The target was an EthD domain-containing protein from Herpotrichiellaceae.

Target sequence: MPYITMVAYPDTPTATFDEEYYVHKHLPMVFQQWEMYGLLDWKVIKFDKNPGDSRPYIAASYMTWNSAESFKTATATDSMVLMIEDLKNFSNIEPVFLNGSIIGSR

Starting nanobody, numbered sequentially along the chain: QVQLVESGGGLVQAGGSLRLSCAASGFTSGMDLYAWYRQAPGKEREWVAAILRKSGATRYADSVKGRFTISRDNAKNTVYLQMNSLKPEDTAVYYCNVFRLFEGSSFKGYWGQGTQVTVSA

Structure prediction before any mutation:
């Protein structure tokens, strides 16, 4: 059963987010570390602003895993420390983590 | 809220050892990563070591590999840093840091007040 993880970065007045680093350095490193554990792909979404106001999030990553067990295995490894510590290199934002199973697709 | 108290710092001669402790209190459910950082005078705070609370997996900065060991006691919500073969370059204020990673909709980091480590030649 495919499993999705999302890491979303809230849009706040003081938020900084280096999308070039995120897309070209951070996510490639994540994939290099976790492809062997069943990470299948990643995408980065840059969110549009809602009409008349700000957006809740600047951006998010969307990662597809072959299973929830694969995600659990990967995040129990020391690579998880590497990924947490890399956050400082592209953002001052405390992200939101969301995880779940795909229950429908085409 | 979560309070972090470091202890075990002090003055030691080069080649010596110290063991730092960081006790977490107030709210400890959901803590996922323990880390140690240090800051020498006039320098930026740098990461030293980290341990995943649940799995026990560790990582170390290159400058301390083989000399420092991070460990934790989950029953006491305490993280330790055993520092061996200390060098004058290790002189710094050492800070405990705790992150909550899988708390549903929020990510939280907490810091202690620091403990001084001074290594004399």
């Amino acid at each position: 059963m495919p499993y999705i993880t999302m890491v979303a970065y809230p849009d706040t007045p003081t938020a900084t987010f280096d999308e070039e680093y995120y897309v070209h350095k951070h996510l490639p490193m994540v994939f290099q570390q976790w492809e062997m554990y069943g990470l299948l792909d990643w995408k980065v979404i840059k969110f549009d602003k809602n009409p008349g106001d700000s957006r809740p999030y600047i951006a998010a990553s969307y990662m597809t895993w072959n299973s929830a067990e694969s995600f659990k295995t990967a995040t129990a490894t020391d690579s998880m420390v590497l990924m947490i510590e890399d956050l400082k290199n592209f953002s001052n934002i405390e992200p939101v983590f969301l995880n779940g199973s795909i229950i429908g697709s085409r | 809220q979560v309070q972090l108290v470091e202890s075990g710092g002090g003055l030691v001669q080069a080649g010596g050892s110290l063991r730092l402790s960081c006790a977490a209190s107030g709210f400890t459910s959901g803590m996922d990563l323990y880390a140690w950082y240090r800051q020498a005078p006039g320098k930026e705070r740098e990461w030293v070591a980290a341990i995943l609370r649940k799995s026990g997996a560790t990582r170390y900065a290159d400058s301390v590999k083989g000399r420092f060991t991070i460990s934790r006691d989950n029953a006491k919500n305490t993280v330790y840093l055993q520092m061996n073969s200390l060098k004058p370059e290790d002189t710094a204020v050492y800070y405990c840091n705790v992150f909550r990673l899988f708390e549903g909709s929020s990510f939280k980091g907490y810091w202690g007040q620091g403990t001084q480590v001074t290594v004399s030649a």

All structures and binding outcomes here were computed by a model, and none was measured in the lab.

The first candidate carried G109V in the nanobody's CDR3. It was expected to bind about as well as the starting design, which stayed the reference. Glycine had only grazed the target's loop residue E94, and valine did the same, so the added side chain apparently found nothing useful to pack against.

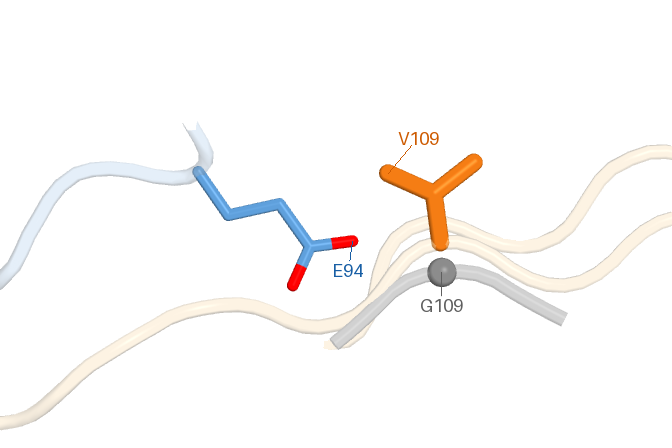
G109V near target E94, with the old side chain in gray, the new one in orange and target residues in blue. Each close-up shows one of several predicted models, with close polar atoms joined by dashes; a bond that most other predictions lack is treated as absent in the text.

Next came L52F in CDR2, which was expected to be a much weaker binder. The leucine had packed against A76, M80 and V81, a hydrophobic patch on the target's helical surface. With phenylalanine, the model could not settle on a reliable complex. The ring is just as greasy but larger and more rigid, so shape was the likely problem.

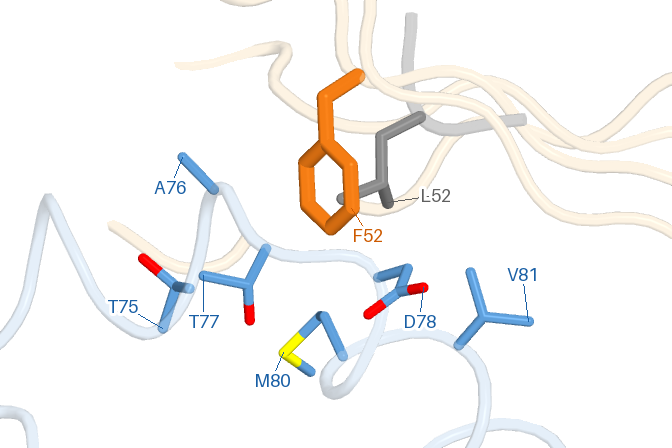
L52F beside target residues T75 to D78, M80 and V81.

A50L and R59V, both in CDR2, were then tried together. The expectation was a far weaker binder. In the reference, A50 rested against target V81, while R59 lay along D78, V81 and L82 and formed a salt bridge with D78. The candidate had no dependable binding mode to inspect. Leucine may have crowded V81, and valine can offer neither arginine's reach nor its charge, but either mutation could have been responsible.

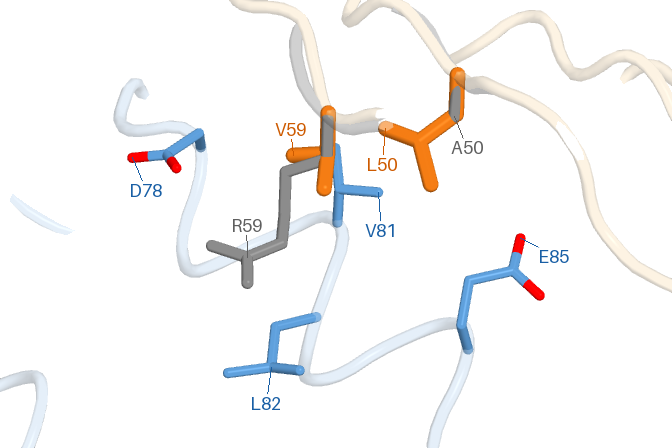
A50L and R59V laid onto the earlier design's pose, with target D78, V81, L82 and E85.

Another CDR2 pair, A50G with T58I, gave a candidate expected to be a stronger binder, and it became the reference. Glycine barely reached target V81, where alanine had packed, and residue 58 only brushed D78 before and after. Elsewhere, the nanobody's framework Y37 began packing on target E85, while its F107 stopped packing on E94. Removing a methyl group may have let the helix settle a little differently, although the contacts did not show which mutation helped.

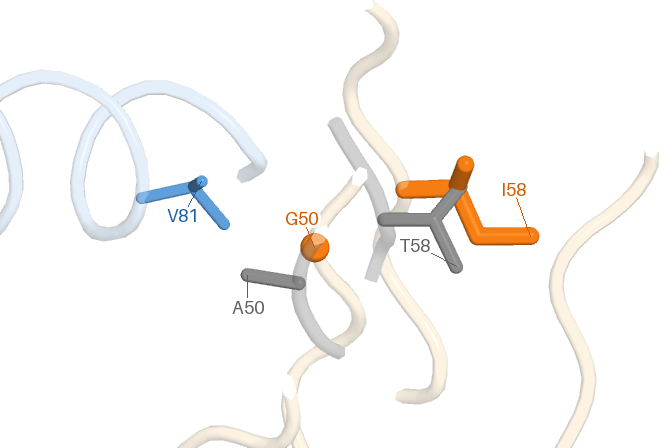
A50G and T58I, shown with target V81.

The following candidate combined F99Y and F107L in CDR3. It was expected to bind more strongly, so both mutations were carried forward. Tyrosine kept phenylalanine's packing on target I84 and added a hydrogen bond to K88, and the nanobody's Y37 now packed on that lysine too. At 107, leucine gave up the contact with target L87 but kept the packing on P95 and F97 and the backbone hydrogen bond with P95. The gain could have come from the new hydroxyl, a better fit at 107, or both.

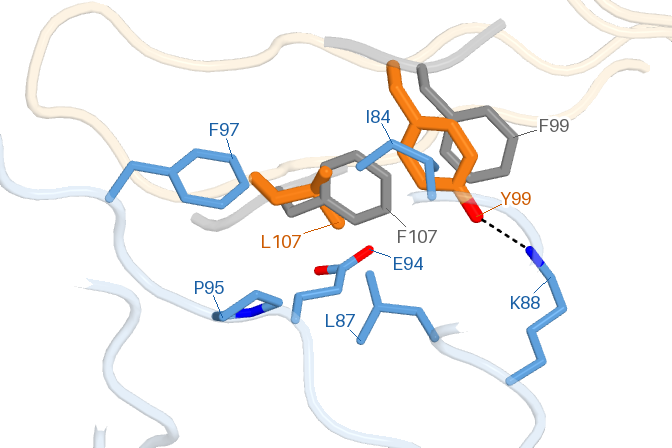
F99Y and F107L with target I84, L87, K88, E94, P95 and F97.

With A57V in CDR2 and L107M in CDR3, the nanobody was expected to be a much weaker binder. A57 had sat against target T77 and D78, and L107 against P95 and F97, but no convincing complex emerged for the pair. Branched valine may have been too wide for alanine's spot, or flexible methionine may have fitted less snugly than leucine. The two effects could not be separated.

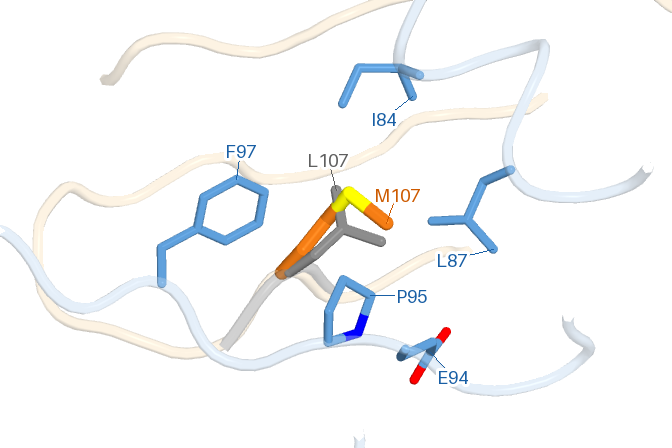
L107M near target I84, L87, E94, P95 and F97.

A57H was then paired with L101V in CDR3, and a far weaker binder was the expected result. The model could not place this candidate with confidence. Histidine put a ring where a methyl group had met target T77 and D78, and valine shortened a leucine that had reached M80, I84 and F97. Both larger residues at 57 had thus fared badly, suggesting limited room, though each came with another mutation.

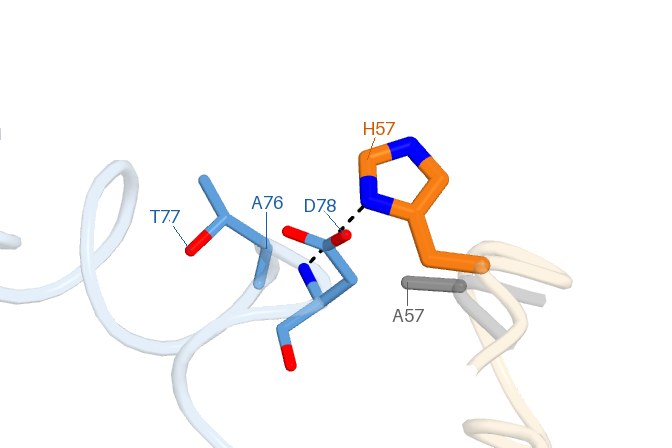
A57H beside target A76, T77 and D78.

The single CDR2 mutation L52I was expected to make a weaker binder. Isoleucine still packed on target A76 and V81 but no longer on M80. Further away, the nanobody's Y37 lost its packing on K88 and its L101 lost F97, while its L107 picked up I84. Since the two isomers are the same size, moving the branch closer to the backbone probably spoiled the fit to the patch.

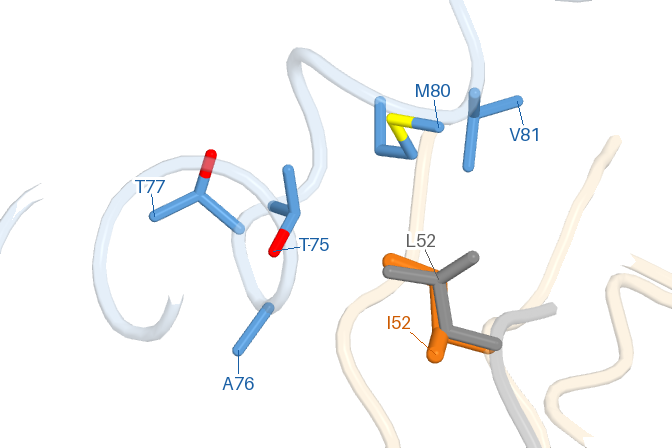
L52I with target T75, A76, T77, M80 and V81.

S105G and L107D changed CDR3 together, and the candidate was expected to be a much weaker binder. In the reference, S105 and L107 made backbone hydrogen bonds with target F97 and P95, respectively, along the edge of a strand. Both bonds disappeared, as did leucine's packing, leaving G105 barely in reach of P95 and D107 of E94. The nanobody's G109 also lost its backbone bond to E94 and its W47 came off V81, although its Y99 gained packing on K88. Aspartate is a poor match for a hydrophobic surface beside a glutamate, and glycine may have loosened the loop as well.

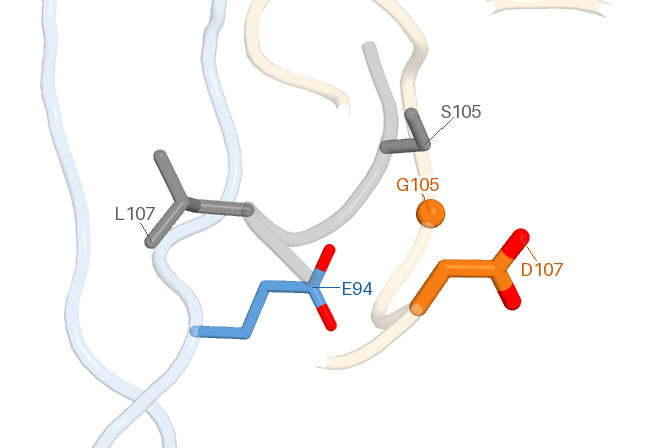
S105G and L107D near target E94, with the old binder laid onto the new pose.

G50R came next, in CDR2. This was expected to be a far weaker binder than the reference. Glycine had left target V81 almost untouched, and with arginine there was no trustworthy pose. A long, charged side chain probably could not be accommodated against that valine, which agreed with the earlier result for the pair containing A50L.

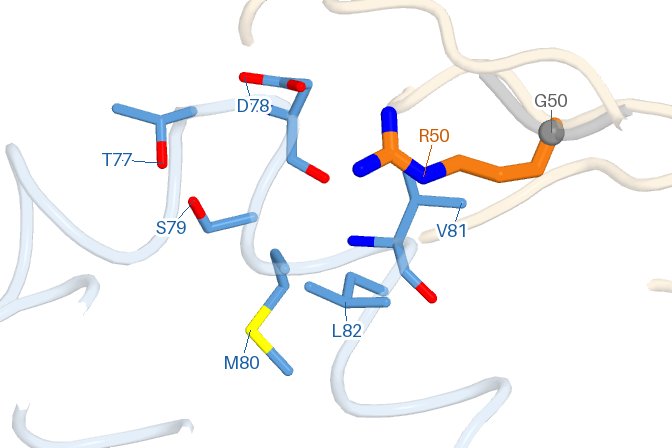
G50R laid onto the earlier design's pose, with target residues T77 to L82.

In CDR1, D32L produced what was expected to be a stronger binder, and it took over as the reference. The aspartate had made no consistent contact, whereas leucine packed on target I84. The nanobody's L33 also gained packing on E85 and its framework W111 on K88, while its W47 left V81 and its L101 left I84. Covering a hydrophobic residue was the likely benefit, perhaps helped by removing a negative charge near the target's E85.

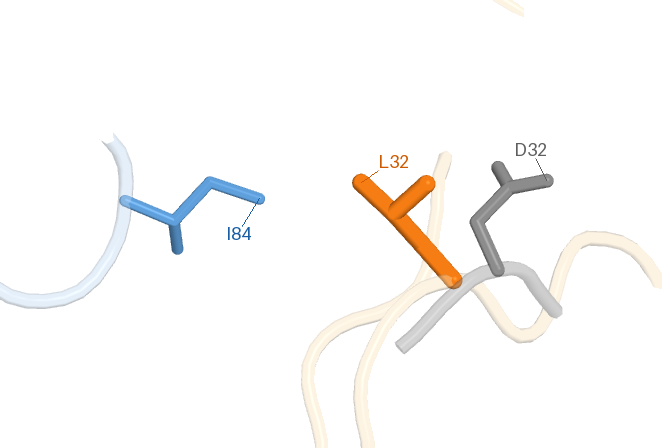
D32L with target I84.

L52Y in CDR2 was combined with S105F in CDR3, for a candidate expected to be a much weaker binder. No reliable complex was predicted, so it was unclear what became of the packing on target A76, M80 and V81 or the backbone bond with F97. Phenylalanine at 52 had been enough for a similar drop, making tyrosine the natural suspect and leaving the effect of S105F unknown.

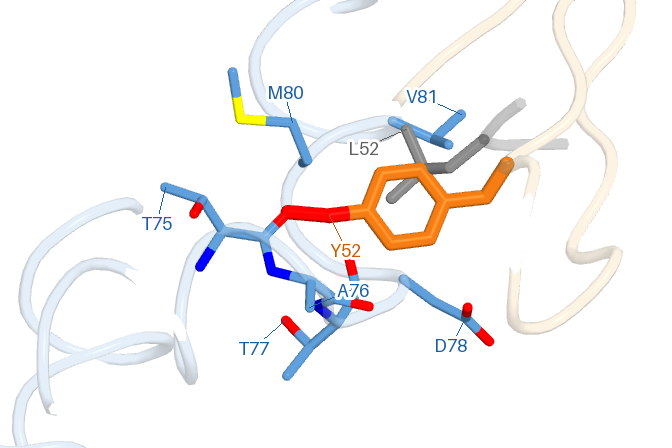
L52Y beside target residues T75 to D78, M80 and V81.

On its own, L107T in CDR3 was expected to yield a weaker binder. Threonine kept the backbone bond with target P95 and the packing on F97, but traded packing on P95 for a further hydrogen bond to its backbone. The nanobody's R59 gained a bond to the backbone of D78, while its Y99 and W111 lost their hydrogen bond and packing, respectively, with K88. The new polar contacts apparently did not make up for these losses.

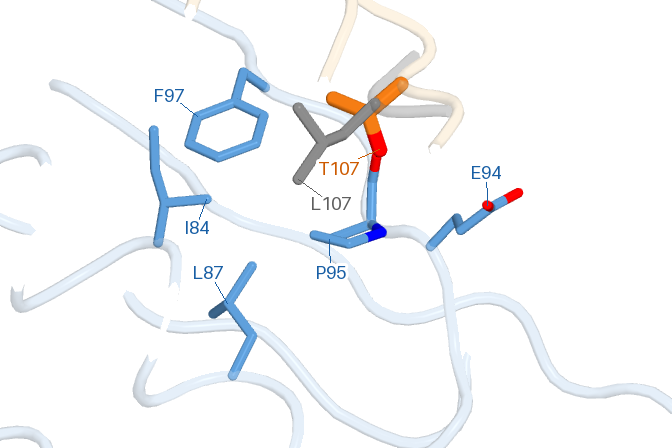
L107T near target I84, L87, E94, P95 and F97.

The CDR3 pair S105V and K108R was expected to be neither a stronger nor a weaker binder, and was not kept. Valine retained the backbone bond with target F97 and added packing on V96 and L98, while arginine preserved lysine's salt bridge with E94. The contacts did not explain why the extra packing brought no gain.

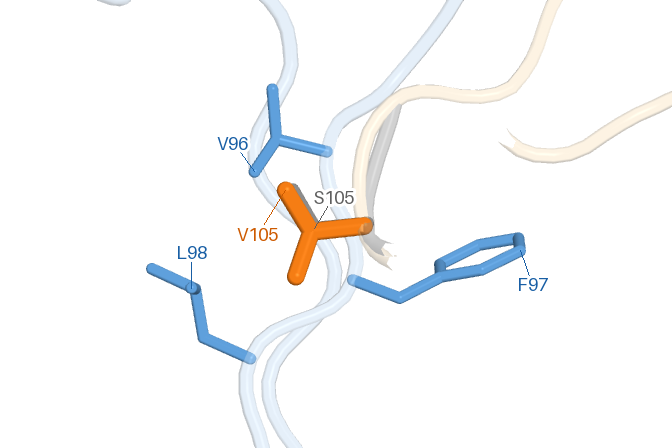
S105V with target V96, F97 and L98.

K108R was also tried with S105T. Expected binding was essentially unchanged, and so was the reference. Threonine made the same backbone bond to target F97 as serine, and the salt bridge to E94 persisted. Either positive side chain seemed able to serve at 108.

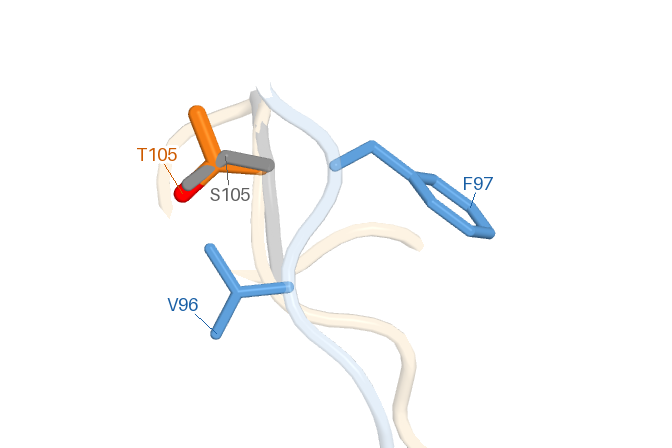
S105T with target V96 and F97.

Y99F was combined with S105D, both in CDR3, and this candidate was expected to bind about as well as the reference, which stood. Phenylalanine still packed on target I84 but could not hydrogen bond to K88. Aspartate kept the backbone bond with F97 and packed on V96. Unless the two mutations offset each other, the hydroxyl at 99 mattered little, which cautioned against crediting it for the earlier gain.

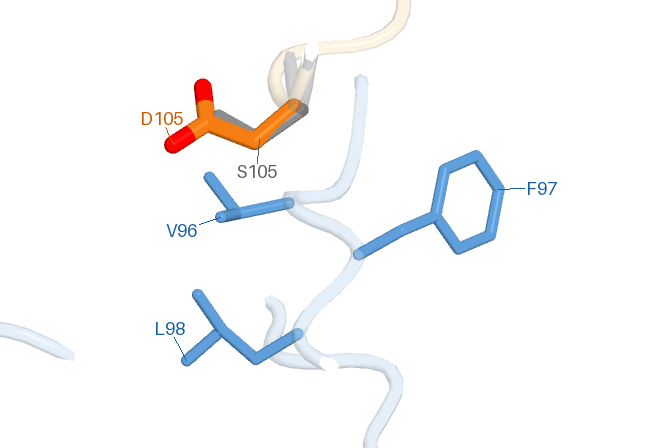
S105D with target V96, F97 and L98.

The best design overall carried D32L, A50G, T58I, F99Y and F107L. It was expected to be a much stronger binder than the starting nanobody, and its interface was modelled with confidence.

Final sequence: QVQLVESGGGLVQAGGSLRLSCAASGFTSGMLLYAWYRQAPGKEREWVAGILRKSGAIRYADSVKGRFTISRDNAKNTVYLQMNSLKPEDTAVYYCNVYRLFEGSSLKGYWGQGTQVTVSA

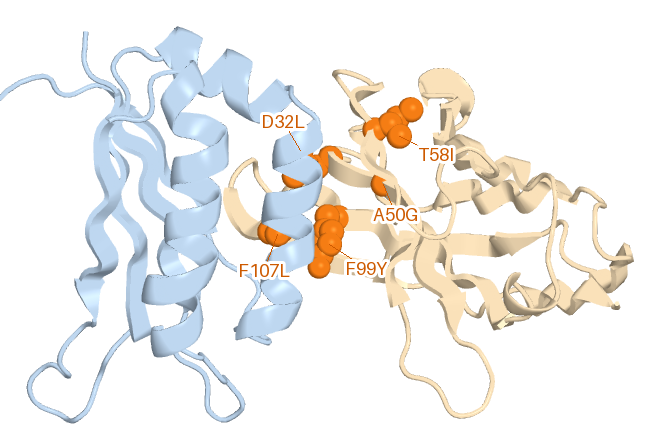
The final complex, with the target in pale blue, the nanobody in pale orange and side chains that differ from the start as orange spheres.

Taken together, the predictions favored well-fitted hydrophobic contacts on the target's helical surface. Nanobody position 52 did best with leucine against A76, M80 and V81, and leucine at 32 joined L33 and an aromatic residue at 99 around I84. Positions 50 and 57 appeared to need small side chains, with firmer evidence at 50. The best design also kept the nanobody's R59 paired with target D78 and its Y37 hydrogen bonded to E85 and K88, though neither was tested alone.

Along the target's E94 to F97 stretch, the predictions favored CDR3 backbone hydrogen bonds, with leucine at 107 covering P95 and F97. A positive residue at 108 paired with E94, and 105 tolerated serine, threonine, valine or aspartate. The things to avoid were aromatic or beta-branched residues at 52, bulk at 50 and probably 57, and polar side chains at 107.